# Antibody Fv variants against an Acinetobacter DUF2283 domain-containing protein

Target, the DUF2283 domain-containing protein (residues unprefixed): MNIIYRNDTDKVIRVFIEPSTDEFFLNKNDEIKIVCNSLESISEISHTYNNESIIIWLPRSTKGTVFINDVHVESLTESRYW

Starting Fv (heavy chain H:, light chain L:, each numbered sequentially): VH: QVQLQESGPGLVKPSQTLSLTCSFSGFSMDETFVVVGWIRQPSGKGLEWLAHIYRYDITLYNPSLKSRLTISKDTSKNQVSLKITSVTAADTAVYFCAHRDRLLPDLDYWGQGTLVTVSS VL: DIQMTQSTSSLSASVGDRVTITCRASQSLIAGLNWYQQKPGKAVKLLIYYVSNLQSGVPSRFSGSGSGTDYTLTISSLQQEDFATYFCQQVYTPPWTFGQGTKLEIK

Computed backbone of the complex, before any changes:
């Protein structure tokens, strides 16, 4: 399953992935993609929109690979089990 | 009202293990976005981040000292501890603990620091 | 690791002066830069978070600006209580590195 967000605002947006505690910054027009192959349904994911931030809540022990603008980035979501 | 207080041995001999404790109030290590960390400052020098501890036993260490550092927490006592093994004179510094909130970046509070001297 | 450079280690100024302290990063931080004030015998105090956001209780004479690799802290009219050491810290990616500090002294 691919989870994709793009920042179409004029502000820097922070993206948090929980419970792994990953944190990323997105400039205007940046796109983050999270690839979680163990997820079967979008209903397993929740997100919270706060002032200038998005929190993505994954089930515990969900491993995922993170890309910013299609470039792989290191993450705790990939490297550790939660 | 967030408050943090460092406590340490004052004087440590070379090759020994330095143990520090941060006692805090006004937050809990069970809160999702809470971070507690240790920063040090050698006399007349800059600040060096050492370690962070998060909820869920997540720890991050400064790679330059990683093999010598252990950060741990006791949530029931509102305490975070740091151990530094095999100390030398280069570990002489004021040690600060600090609280940060990952979601609310304006929540950023430091203790007053504790001096640790490594000397024969 | 991201290196943070404060090229001026010490700066002398008088009350009422406009003061600018600079901080350069070895790579772009987007918005991940904080400014801290340190006075002897006191806890380190956050002044500005994410480049330009003033912490509650910090006087409006303090401001921050910058982007990419170049950042500044400005004090528009220096007051007696502003003589301190000022540090930048990148909060973009670990390790969370600090600049060397700029000590602001009375001329």
């Amino acid at each position: 399953m691919n989870i994709i967000y793009r920042n179409d605002t004029d502000k820097v947006i922070r993206v948090f992935i929980e419970p792994s505690t990953d944190e990323f910054f997105l400039n205007k027009n940046d796109e983050i993609k999270i690839v979680c192959n163990s997820l079967e349904s979008i209903s397993e994911i929740s997100h919270t929109y706060n002032n200038e931030s998005i929190i993505i809540w994954l089930p515990r022990s969900t491993k995922g690979t993170v890309f910013i603008n299609d470039v792989h980035v290191e993450s705790l979501t990939e490297s550790r089990y939660w | 009202q967030v408050q943090l207080q460092e406590s340490g041995p004052g004087l440590v001999k070379p090759s020994q293990t330095l143990s520090l404790t941060c006692s805090f109030s006004g937050f809990s290590m069970d809160e999702t976005f809470v971070v507690v960390g240790w920063i040090r400052q050698p006399s007349g020098k800059g600040l060096e981040w050492l370690a962070h501890i998060y909820r869920y036993d997540i720890t991050l260490y400064n790679p330059s000292l990683k093999s010598r550092l252990t950060i741990s927490k006791d949530t029931s006592k509102n305490q975070v501890s740091l151990k530094i093994t095999s100390v030398t004179a280069a570990d002489t510094a004021v040690y600060f603990c600090a609280h940060r909130d990952r979601l609310l970046p304006d929540l950023d509070y430091w203790g007053q620091g504790t001096l640790v001297t490594v000397s024969s | 690791d991201i290196q943070m450079t404060q090229s001026t280690s010490s700066l002398s100024a008088s009350v009422g002066d406009r003061v600018t302290i600079t901080c350069r990063a070895s790579q772009s931080l987007i918005a991940g830069l904080n400014w801290y004030q340190q006075k002897p015998g006191k806890a380190v105090k956050l002044l500005i978070y994410y480049v330009s956001n003033l912490q509650s209780g910090v006087p409006s004479r303090f401001s921050g600006s910058g982007s990419g690799t170049d950042y500044t802290l400005t004090i528009s009219s220096l007051q007696q209580e502003d003589f301190a050491t000022y540090f930048c810290q990148q909060v973009y990616t670990p390790p969370w590195t600090f600049g060397q500090g700029t000590k602001l002294e009375i001329k």

All structures and effects on binding here are computational predictions, not measurements.

1. H:P105M and L:G32L replace residues that only graze R14 and F25, respectively. Once these swaps are made, the predicted interaction is undermined, and the starting Fv remains the working design. L:L32 now rests against F25, but contacts shift along the heavy chain: some appear, while H:Y54 and H:R102 lose their packing against T21. The added bulk may displace the binder.

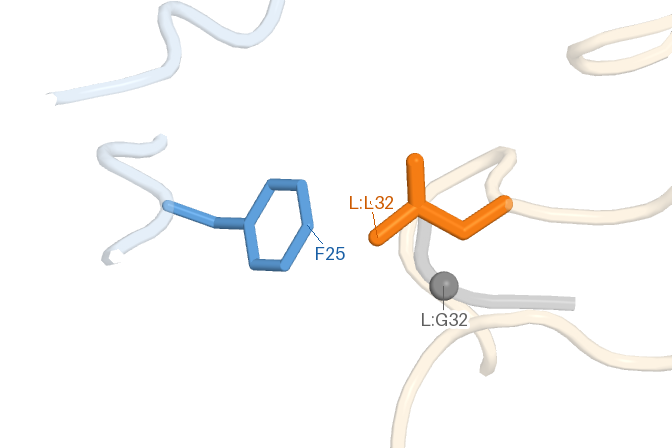
L:G32L beside F25, with the old side chain gray, the new one orange and the target blue. Each close-up shows one of several predicted models, with close polar atoms joined by dashes; only those that persist from model to model count as bonds in the text.

2. H:F33Q replaces a ring lying against F16, I55 and W57, and L:Y92V replaces one against F25. This variant's predicted binding is far weaker than that of the working design. No reliable pose emerges. Losing aromatic cover on two hydrophobic patches is a plausible cause.

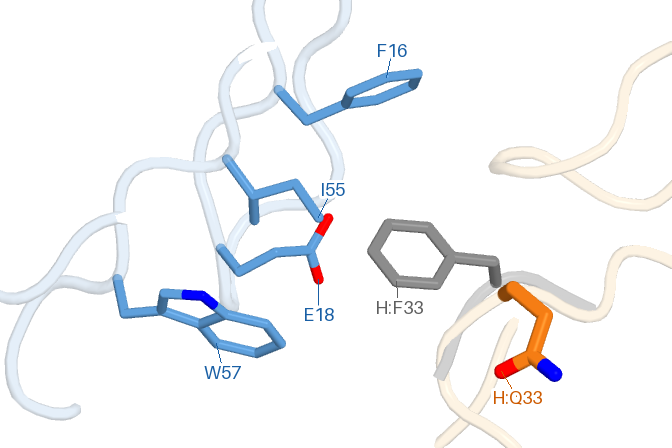
H:F33Q overlaid on the earlier pose, near F16, I55 and W57.

3. H:F33K, H:T59D, H:R100Y and H:R102W come together. H:F33 covers the F16 patch, H:T59 hydrogen-bonds to R80 through its backbone, and the arginines form salt bridges with E23 and E18, respectively. Think of this set as a large downgrade to predicted binding. The binder cannot be placed with confidence, perhaps because two acids lose their partners while a charge lands on a hydrophobic surface.

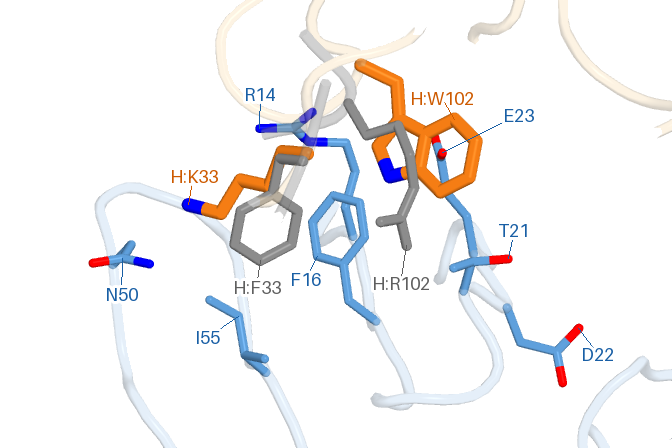
H:R102W and H:F33K overlaid on the earlier pose, near F16, T21, E23 and I55.

4. H:Y56W enlarges a ring touching P19, and L:A31L enlarges a side chain touching V12 and F25. With these swaps, the modelled complex seems more tightly bound, and it becomes the working design. Both residues keep their partners. Either or both may bury more nonpolar surface at an existing contact.

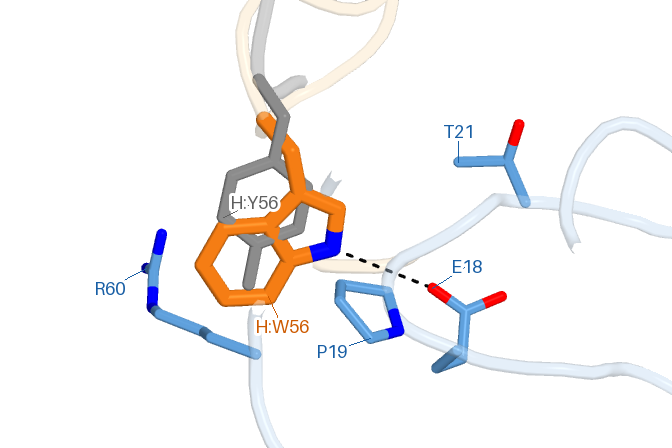
H:Y56W near E18, P19 and T21.

5. H:L103F changes a leucine against F16, and L:L31I changes the one against V12 and F25. When it comes to this pair, predicted binding gets worse, so neither is kept. H:F103 additionally reaches S53 and I55, but H:F33 loses F16, while L:I31 retains its partners. The two binder phenylalanines may compete for one patch, or the branching of isoleucine may fit less well.

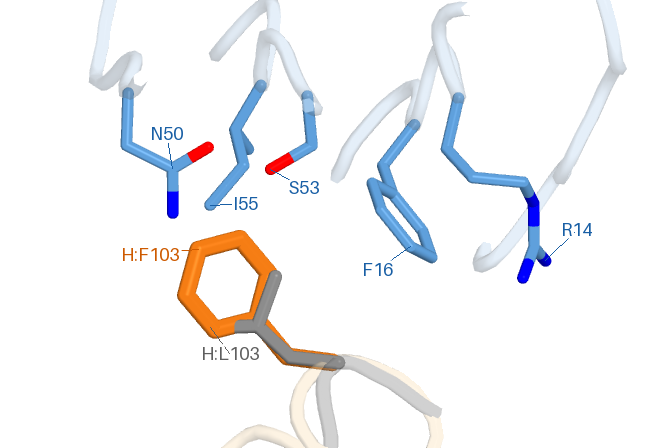
H:L103F near F16, S53 and I55.

6. H:R100H replaces the arginine paired with E23, and L:G32I adds bulk where glycine skims F25. Once both are made, the predicted interaction is severely undermined. H:H100 has no stable contact, and L:I32 meets F25. As in variant 1, H:Y54 loses T21 and H:T59 loses R80, suggesting that bulk at L:32 disturbs distant contacts. The lost charge may add to the cost.

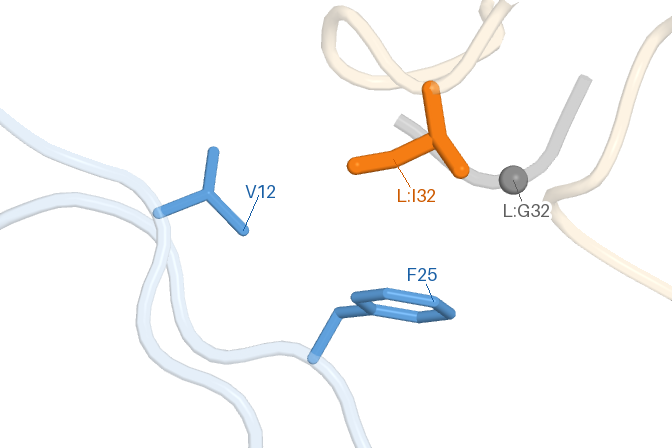
L:G32I near V12 and F25.

7. This variant combines H:Y54R, L:I30N, L:L31R and L:Y50F. H:Y54 touches T21, both aliphatic residues cover V12 and F25, and L:Y50 lies against F25 and hydrogen-bonds to R14. Predicted binding is far weaker than the working design's. The pose is uncertain, but making two hydrophobic contacts polar while removing a hydroxyl could weaken the light chain's hold.

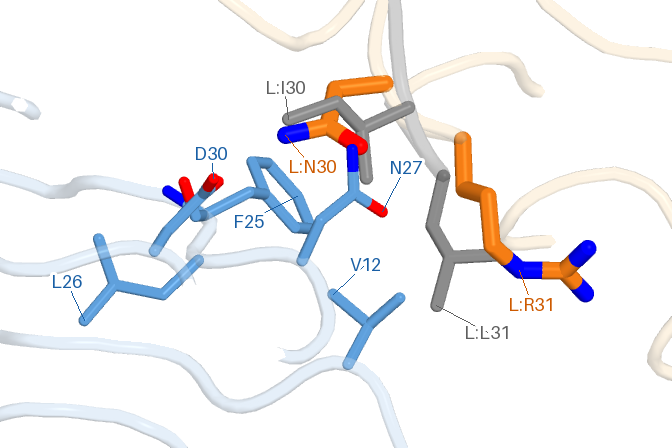
L:I30N and L:L31R overlaid on the earlier pose, near V12, F25 and N27.

8. H:I58V trims a side chain against T21 and W82, and L:I30S shrinks one against V12, F25 and N27. Think of the pair as an upgrade to predicted binding; both enter the working design. H:V58 keeps its partners. L:S30 gives up V12, stays against F25 and hydrogen-bonds to N27. A small hydroxyl side chain may suit this polar edge of the patch, though the valine could also contribute.

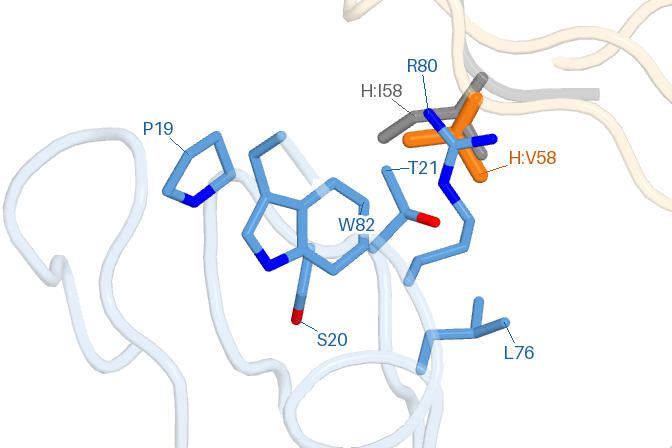
H:I58V near T21, L76 and W82.

9. The swaps are H:F33N, H:R102K, L:S30D and L:Y50T. H:F33 covers F16 and I55, H:R102 bridges E18 and E23, and the light-chain residues hydrogen-bond to N27 and R14, respectively. With these changes, the modelled complex seems far more loosely bound. The binder sits differently: H:N33 meets T21, H:K102 only brushes R80, L:T50 meets R60 and W82, and L:D30 lies near the like-charged E44. Too many anchors have probably changed to hold the earlier orientation.

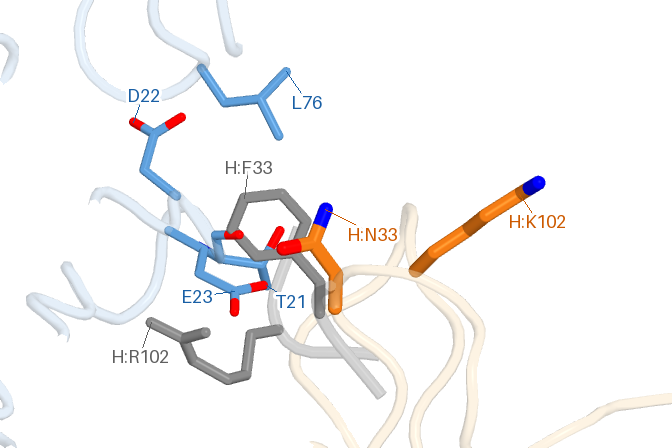
H:R102K and H:F33N near T21, D22 and E23, with the old binder overlaid on the variant's pose.

10. H:V58E puts an acid where valine touches T21 and W82, and L:Y50M replaces the ring against R14 and F25. Here, predicted binding gets worse, and the working design stands. H:E58 only grazes P19 and R80, while L:M50 retains just the packing against R14. H:R102 and H:L103 gain backbone hydrogen bonds to R14, and H:R100 loses E23. Glutamate may be ill suited to packing against W82.

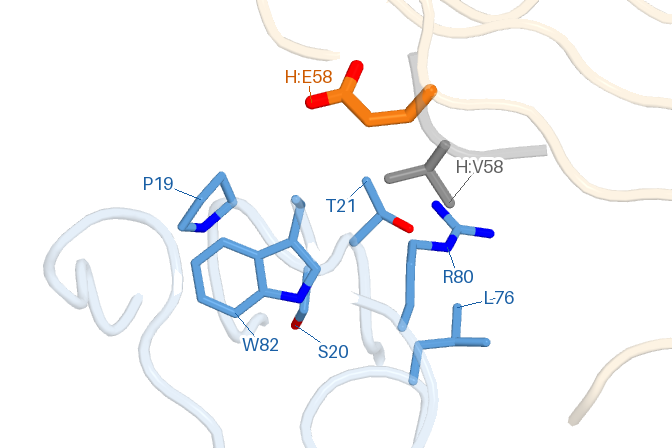
H:V58E near P19, T21, R80 and W82.

11. H:D57G, H:R100Y, H:R102V and L:Y92F alter a marginal contact with R80, the arginines serving E18 and E23, and a ring against F25. Once they are made, the predicted interaction is greatly undermined. No dependable pose results. As in variant 3, removing both positive charges opposite the target's acids is a likely contributor.

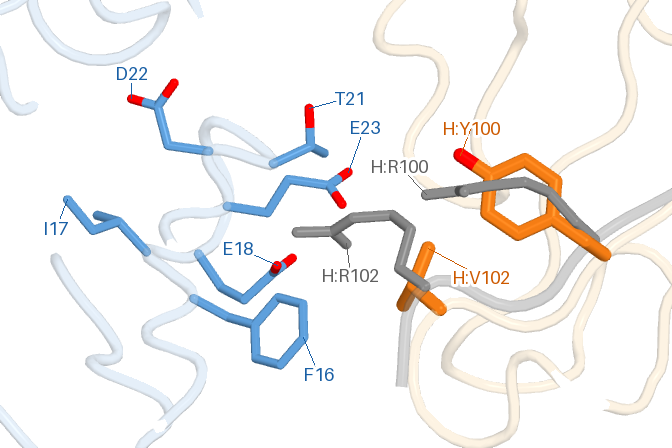
H:R102V and H:R100Y overlaid on the earlier pose, near E18, T21 and E23.

12. H:D57T changes the aspartate that brushes R80, and H:R100G removes a side chain paired with E23. This variant's computed binding is far weaker than that of the working design. Its placement is unresolved. Glycine may loosen the loop as well as remove its charge, although H:D57T could share the blame.

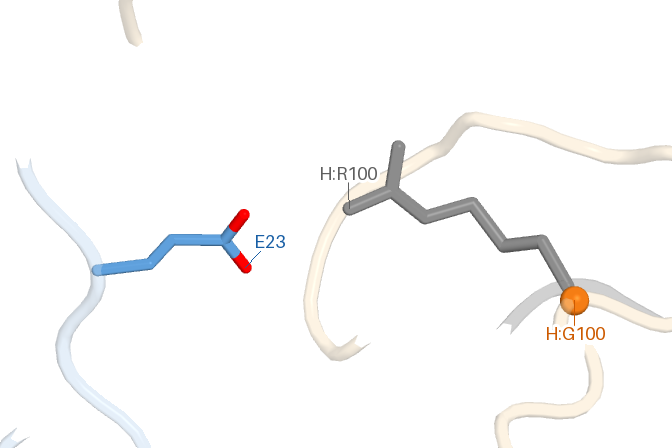
H:R100G overlaid on the earlier pose, near E23.

13. L:L31Y puts a ring where leucine covers V12 and F25, and L:Y50V removes the ring against R14 and F25. With this pair, the modelled complex seems far more loosely bound. The new contacts cannot be assigned reliably. Tyrosine may be too large at L:31, and valine too short to reach R14.

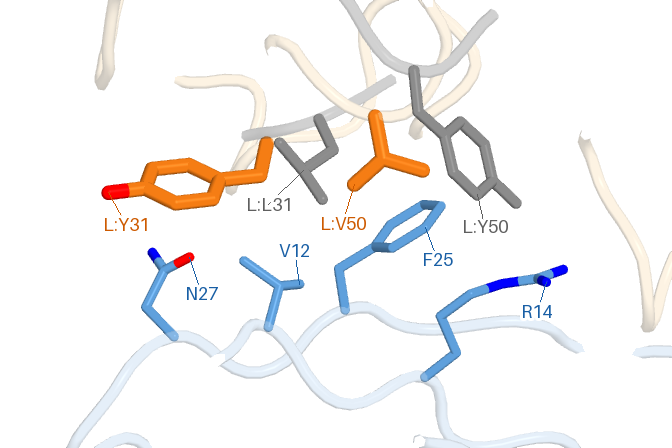
L:L31Y and L:Y50V with V12, R14, F25 and N27.

14. L:G32E and L:Y92M both border F25, which the glycine skims and the tyrosine presses against. When it comes to these swaps, predicted binding gets much worse. There is no trustworthy pose, but crowding a charge beside F25 while removing an aromatic partner could spoil that patch.

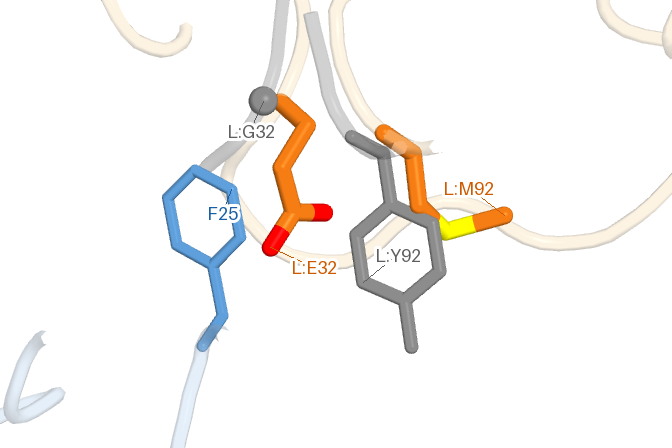
L:G32E and L:Y92M overlaid on the earlier pose, beside F25.

15. H:L104R and H:D106E change residues without stable target contacts. They come with L:Y50H, at the ring against R14 and F25, and L:W96F, at one that grazes E23. Once these are made, the predicted interaction is strengthened, and the variant becomes the working design. Of the new residues, only L:H50 steadily touches the target, at R14. H:R102 and H:L103 gain backbone hydrogen bonds to R14, and H:R100 loses E23. Variant 10 shows those same shifts with the opposite outcome, so the contacts do not explain the gain.

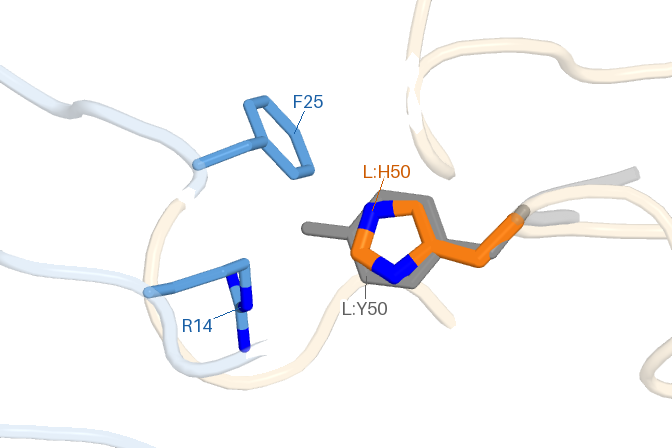
L:Y50H near R14 and F25.

Variant 15 is the best design overall, with a confidently modelled interface and far better predicted binding than the start. It carries H:Y56W, H:I58V, H:L104R, H:D106E, L:I30S, L:A31L, L:Y50H and L:W96F.

Final Fv: VH: QVQLQESGPGLVKPSQTLSLTCSFSGFSMDETFVVVGWIRQPSGKGLEWLAHIYRWDVTLYNPSLKSRLTISKDTSKNQVSLKITSVTAADTAVYFCAHRDRLRPELDYWGQGTLVTVSS VL: DIQMTQSTSSLSASVGDRVTITCRASQSLSLGLNWYQQKPGKAVKLLIYHVSNLQSGVPSRFSGSGSGTDYTLTISSLQQEDFATYFCQQVYTPPFTFGQGTKLEIK

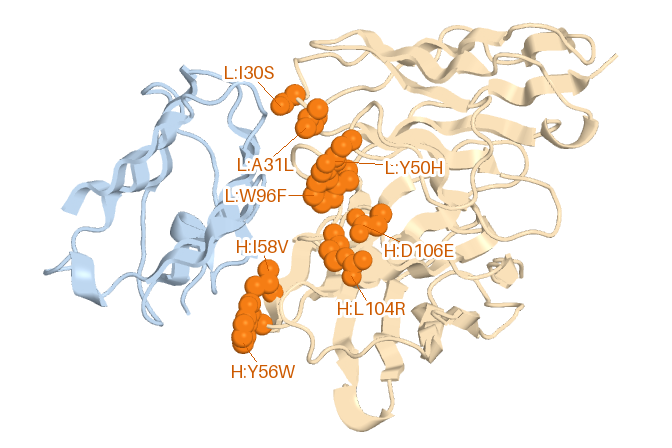
The final complex, with the target pale blue, the binder pale orange and side chains that differ from the start as orange spheres.

Every variant combines swaps, so preferences at single positions are inferences. The predictions favor covering two hydrophobic patches. Around F16 and I55, they favor an aromatic H:33 with leucine at H:103. Around V12 and F25, they favor leucine at L:31 and tyrosine at L:92, with a small hydrogen-bonding residue at L:30 facing N27. Elsewhere, a large ring at H:56 suits P19, a small hydrophobe at H:58 suits T21 and W82, and histidine or tyrosine at L:50 suits R14.

The predictions also favor arginine at H:102, pairing with E18, and at H:100. Every variant replacing either fares far worse, although the best design does without the H:R100 salt bridge. They argue against bulk at L:32, a larger side chain at H:103, and charged or amide side chains at H:33, as well as charges at H:58 or L:31, where the target offers mostly nonpolar surface.